User: The target is a ferritin-like diiron domain-containing protein from the Bacteroidota/Chlorobiota group.

Target sequence: MLTSILREETELIKSYEYILKECDYPDVSSFVRHLIESKSRSILKILQKLNELRARGEIGDGVMASYDRP

Starting nanobody, numbered sequentially: QVQLVETGGGLVQAGGSLRLSCAASGNIYSILKMGWFRQAPGKQRELVAAITIIRRTNYADSVKGRFTISRDNTKGSVYLQMNSLKPEDTAVYYCAANTVYLDPDGFAYWGRGTQVTVSS

Model: All structures and binding effects here are computed predictions, not measurements.

User: Would Ile53Val in CDR2 help or hurt the predicted interaction?

Model: It helps, and this variant becomes the parent. Isoleucine touches target Leu44 and Leu47, whereas valine meets Ile43 and Leu44. The nanobody's framework residues Asn73 and Thr74 also gain backbone hydrogen bonds to target Asp68. The smaller side chain may seat better on this hydrophobic helix face.

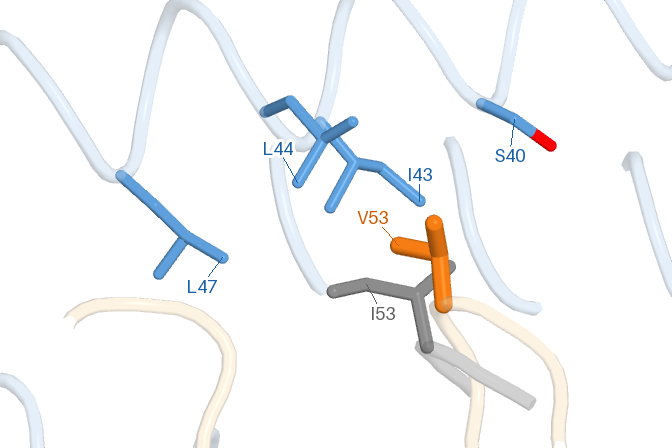
Ile53Val, with the old side chain gray, the new one orange, and target Ser40, Ile43, Leu44 and Leu47 blue. Here and below, any dashes link polar atoms that lie close in one sampled model; some don't hold up in repeat predictions, and the text doesn't count them.

User: Is it true that Arg55Glu, also in CDR2, would leave binding unaffected?

Model: No, predicted binding drops. Arginine forms a salt bridge with target Asp68 and hydrogen bonds to the backbone from Tyr67 to Arg69. Glutamate only grazes Arg69, probably repelled by Asp68, and the framework's hydrogen bonds to Asp68 vanish.

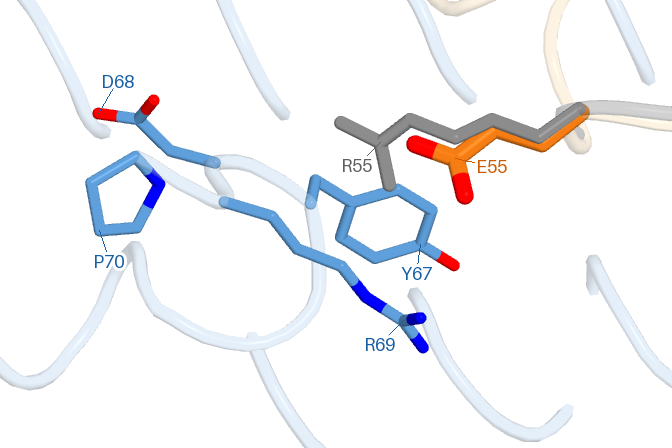
Arg55Glu beside target Tyr67, Asp68, Arg69 and Pro70.

User: Is the CDR3 variant Asp103Thr a stronger or weaker binder than the parent?

Model: Neither: it is predicted to be on par, so the parent stays. Neither side chain makes lasting contact with the target, which may be why the charge matters little.

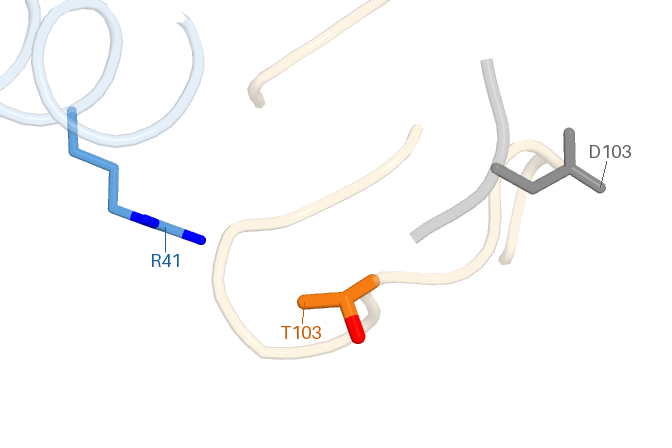
Asp103Thr near target Arg41, with the old binder laid onto the new pose.

User: Is Tyr29His in CDR1 a gain-of-affinity mutation?

Model: No, it sharply reduces predicted affinity. Tyrosine lies against target Leu47 and Gln48 and hydrogen-bonds to Asn51. Histidine keeps only Gln48, and framework hydrogen bonds to target Asp68 disappear. Its smaller, more polar ring seems unable to cover the leucine or reach the asparagine.

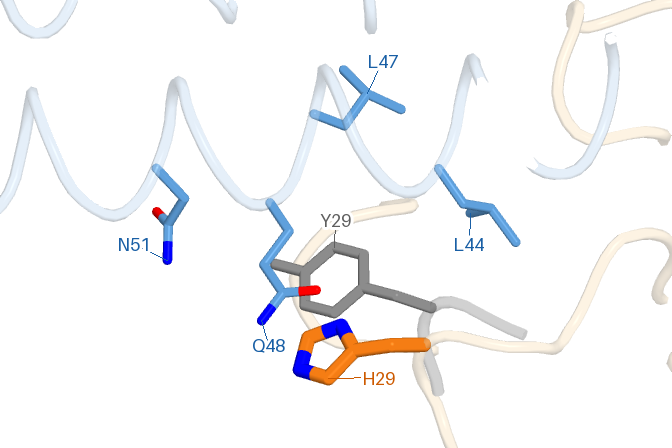
Tyr29His with target Leu44, Leu47, Gln48 and Asn51.

User: Could Ile54Ala/Tyr101Ser, in CDR2 and CDR3, weaken the interaction?

Model: Yes, it likely does. Ile54 rests on target Thr10 and Ile13, but alanine reaches only Ile13. Serine loses Tyr101's contact with target Ile36 and its backbone hydrogen bond to Glu37. Three hydrogen bonds elsewhere also go. Both mutations remove bulk, and this pair cannot show which costs more.

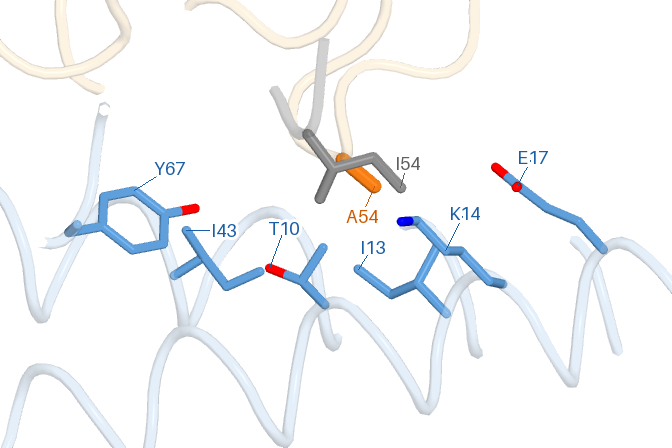
Ile54Ala among target residues including Thr10 and Ile13.

User: Would Arg55Lys help or hurt?

Model: It is predicted to help, and it joins the parent. Lysine keeps the salt bridge to target Asp68 and the hydrogen bond to Arg69's backbone, while CDR3's Leu102 gains contact with target His34. The positive charge survives, but lysine touches less than arginine does, so the contacts don't fully explain the gain.

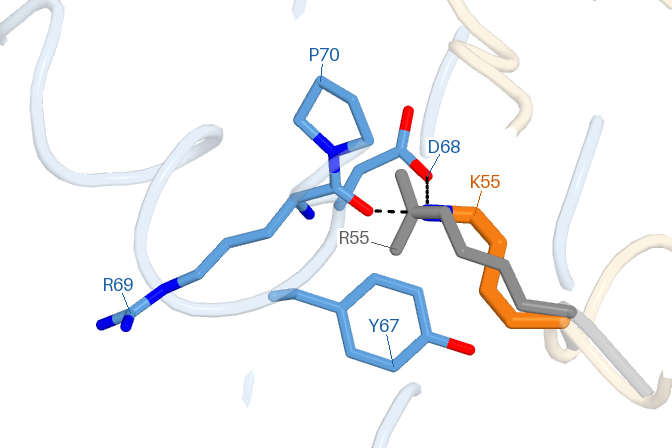
Arg55Lys beside target Tyr67, Asp68, Arg69 and Pro70.

User: Would Arg56Thr/Tyr101Ser, in CDR2 and CDR3, leave binding unaffected?

Model: No, predicted binding rises, and both mutations carry forward. Arginine's salt bridge with target Glu17 gives way to a hydrogen bond and close contact from threonine. Serine merely brushes target Glu37, where tyrosine touches Ile36 and Glu37. A short polar residue may suit Glu17, and the tyrosine appears dispensable here, but neither mutation can take the credit alone.

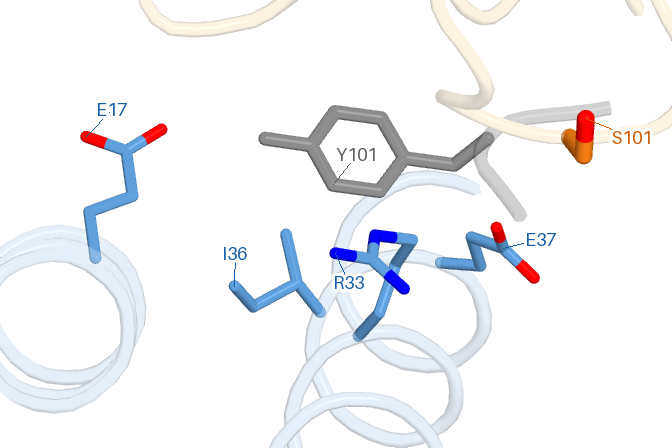
Tyr101Ser with target Glu17, Arg33, Ile36 and Glu37.

User: Is the CDR1 variant Ile31Tyr stronger or weaker than the parent?

Model: Much weaker, by prediction. Both residues only skim target Leu44, though framework Thr74 loses its contact with target Met64. That hardly explains so large a drop; perhaps the bulky ring disturbs the loop.

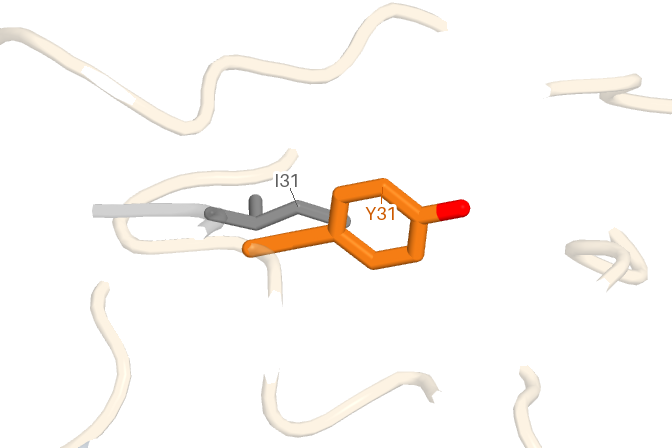
Ile31Tyr, with no target residue close enough to draw.

User: Does Ser30Arg/Ile31Val, in the same loop, gain affinity?

Model: No, predicted affinity is unchanged, and neither mutation is kept. Serine grazes target Arg41 and Leu44, arginine just Leu44, and position 31 stays at Leu44's fringe. Binder Leu32 loses its contact with target Glu37, and binder Thr99 its backbone hydrogen bond to Arg41, at no evident cost.

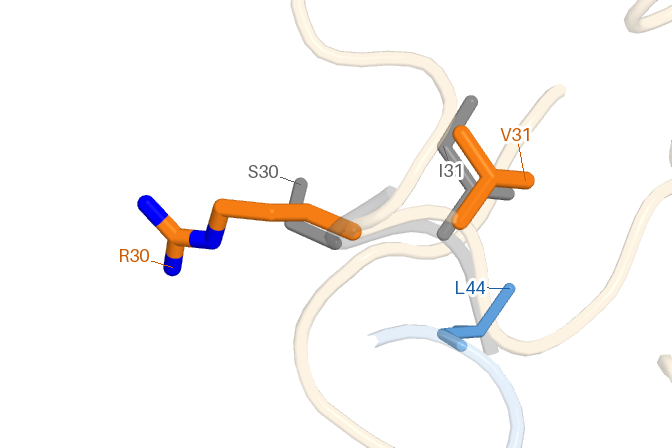
Ser30Arg/Ile31Val near target Leu44.

User: Could Ile54Ala/Lys55Gly weaken the interaction?

Model: Yes, a large loss is predicted. Alanine again gives up target Thr10, while glycine has no side chain to replace lysine's bonds to Asp68 and Arg69. Framework Asn73 also lets go of Asp68. Stripping two neighboring anchors together probably loosens CDR2.

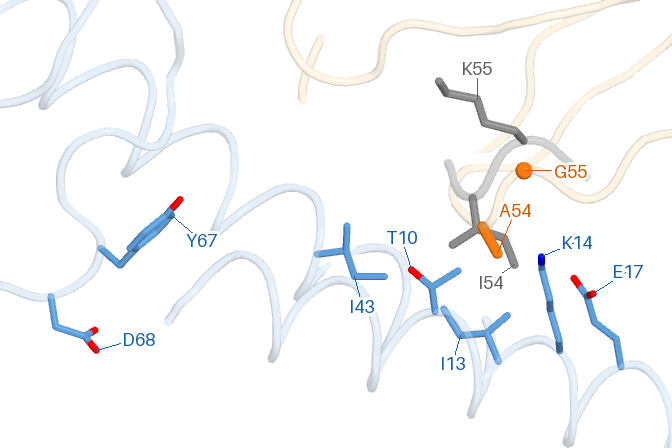
Ile54Ala/Lys55Gly with target residues including Thr10, Ile13 and Asp68.

User: Would Lys55Val alone help or hurt?

Model: It is predicted to hurt badly. No reliable binding pose emerges, so valine's contacts are unknown. Short and uncharged, it could not reproduce lysine's bonds to target Asp68 and Arg69, which suggests this position needs both reach and positive charge.

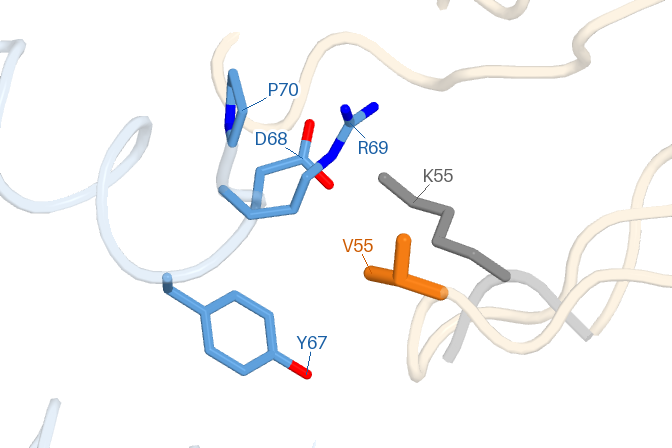
Lys55Val beside target Tyr67, Asp68, Arg69 and Pro70.

User: Is it true that Ile54Gln would leave binding unaffected?

Model: No, predicted binding falls steeply. Glutamine loses isoleucine's contacts with target Thr10 and Ile13 and finds no stable replacement. The nanobody shifts, and its Lys55 loses the hydrogen bond to target Arg69. A polar amide seems ill suited to this largely nonpolar spot.

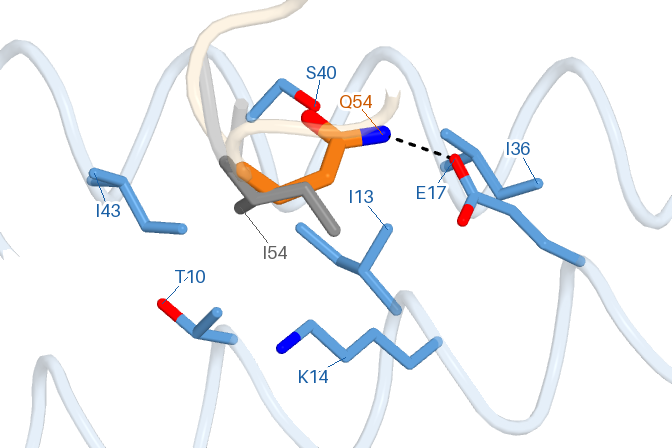
Ile54Gln among target residues including Thr10, Ile13 and Ile43.

User: Is the CDR3 variant Thr99Val stronger or weaker than the parent?

Model: Neither: the two are predicted to be about level, and threonine stays. Its backbone hydrogen bond to target Arg41 fades to a glancing contact, and binder Leu32 leaves target Ser40. Valine's similar shape may be enough, with the hydroxyl contributing little.

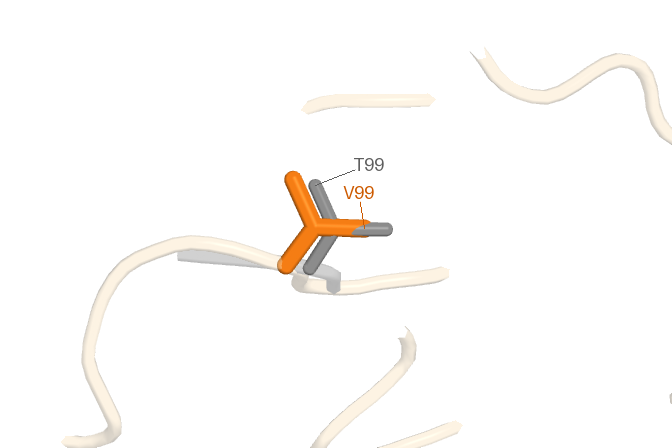
Thr99Val, with no target residue near enough to show.

User: Is Tyr29His/Ile54Leu a gain-of-affinity change?

Model: No, predicted affinity plunges, and the complex has no dependable pose. In the parent, Tyr29 meets target Leu44, Leu47, Gln48 and Asn51, while Ile54 meets Thr10 and Ile13. Tyr29His is already very damaging alone, so this says little about leucine at 54.

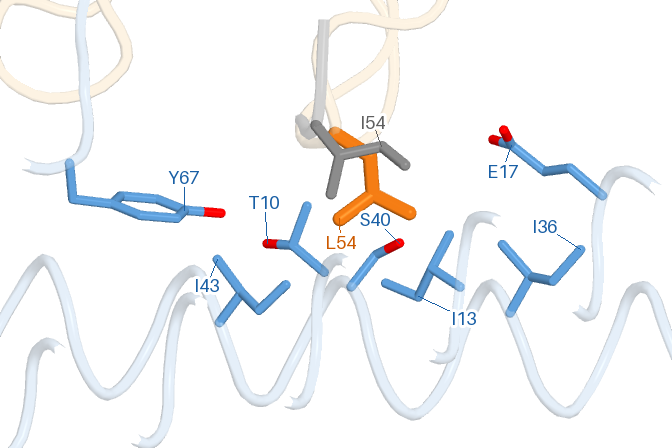
Ile54Leu near target Thr10 and Ile13, with the variant laid onto the parent's pose.

User: Could Tyr29His/Leu32Pro, both in CDR1, weaken the interaction?

Model: Yes, it likely weakens it greatly. Histidine again retains only target Gln48. Leucine spans target Glu37, Ser40 and Arg41, while proline touches just Glu37. Binder Lys55 and Asn73 also lose their bonds to target Asp68. Proline may distort the loop, but histidine alone could account for the decline.

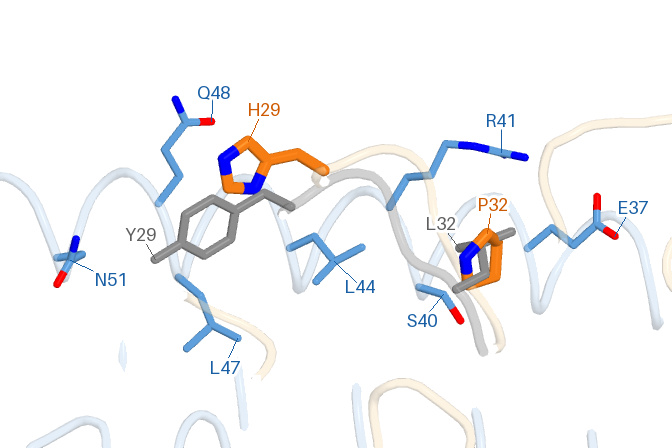
Tyr29His/Leu32Pro with target residues including Glu37, Arg41, Leu47 and Asn51.

User: Would Ile54Ala/Thr56Asp help or hurt?

Model: It is predicted to hurt severely, leaving no trustworthy pose. Alanine offers less surface than isoleucine to target Thr10 and Ile13. Aspartate would put a negative charge where threonine hydrogen-bonds to target Glu17. Repulsion is plausible, though the two effects cannot be separated.

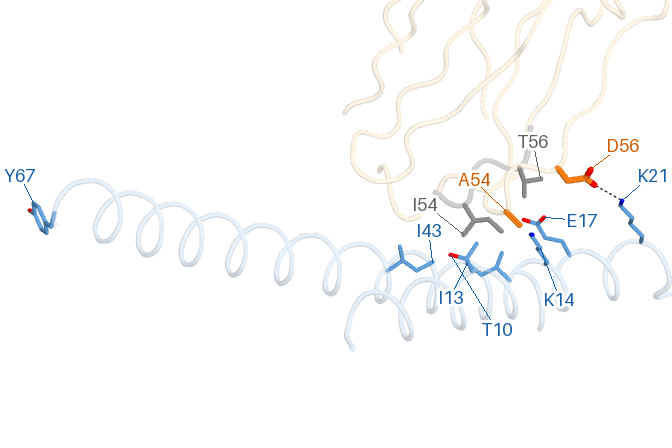
Ile54Ala/Thr56Asp with target residues including Thr10, Ile13 and Glu17.

User: Would Ser30Arg by itself leave binding unaffected?

Model: Yes, predicted binding is essentially the same, and the parent stays. Serine lightly touches target Arg41 and Leu44, and arginine only Leu44. This peripheral position apparently has room for a long, charged side chain but gains nothing from it.

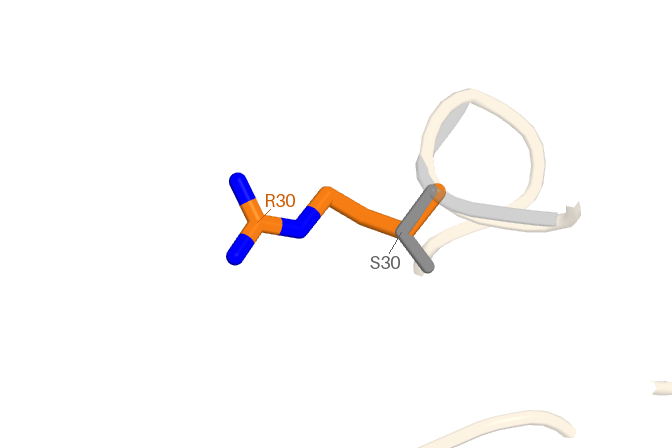
Ser30Arg, with no target residue within drawing range.

User: Which design comes out best, and what does this target want from a binder?

Model: The best carries Ile53Val/Arg55Lys/Arg56Thr/Tyr101Ser. It is predicted to bind far better than the starting nanobody, with a confidently modelled interface.

Its sequence is: QVQLVETGGGLVQAGGSLRLSCAASGNIYSILKMGWFRQAPGKQRELVAAITVIKTTNYADSVKGRFTISRDNTKGSVYLQMNSLKPEDTAVYYCAANTVSLDPDGFAYWGRGTQVTVSS

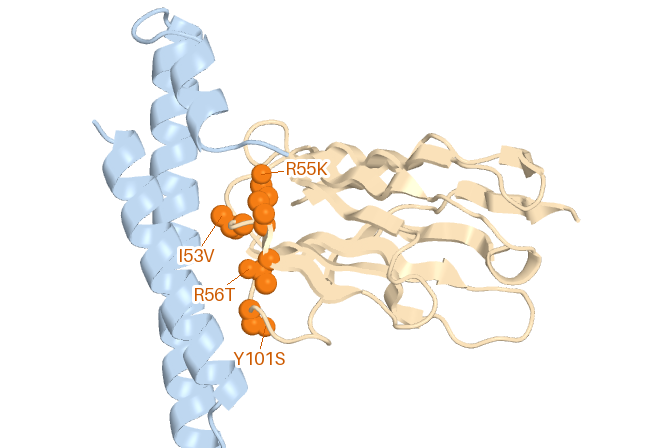
The final complex, with the target pale blue, the binder pale orange, and side chains that differ from the start as orange spheres.

The predictions favor close nonpolar contact with the target's helices. Binder Tyr29 covers Leu44, Leu47 and Gln48 while hydrogen-bonding to Asn51. A compact valine at binder position 53 fits against Ser40, Ile43 and Leu44, and isoleucine at 54 meets Thr10 and Ile13.

They also favor a long, positive side chain at binder position 55, preferably lysine, for target Asp68, which framework Asn73 and Thr74 help to hold. Threonine at 56 engages target Glu17, although its benefit appears only together with serine at 101. Binder Leu32 and the CDR3 backbone complete the interface around target Glu37 and Arg41, while binder positions 30, 99 and 103 tolerate the mutations tried.

The predictions argue against histidine at 29, tyrosine at 31, glutamine at 54, and glutamate or valine at 55. Alanine at 54, proline at 32, glycine at 55 and aspartate at 56 are also suspect, but each appears only alongside another mutation.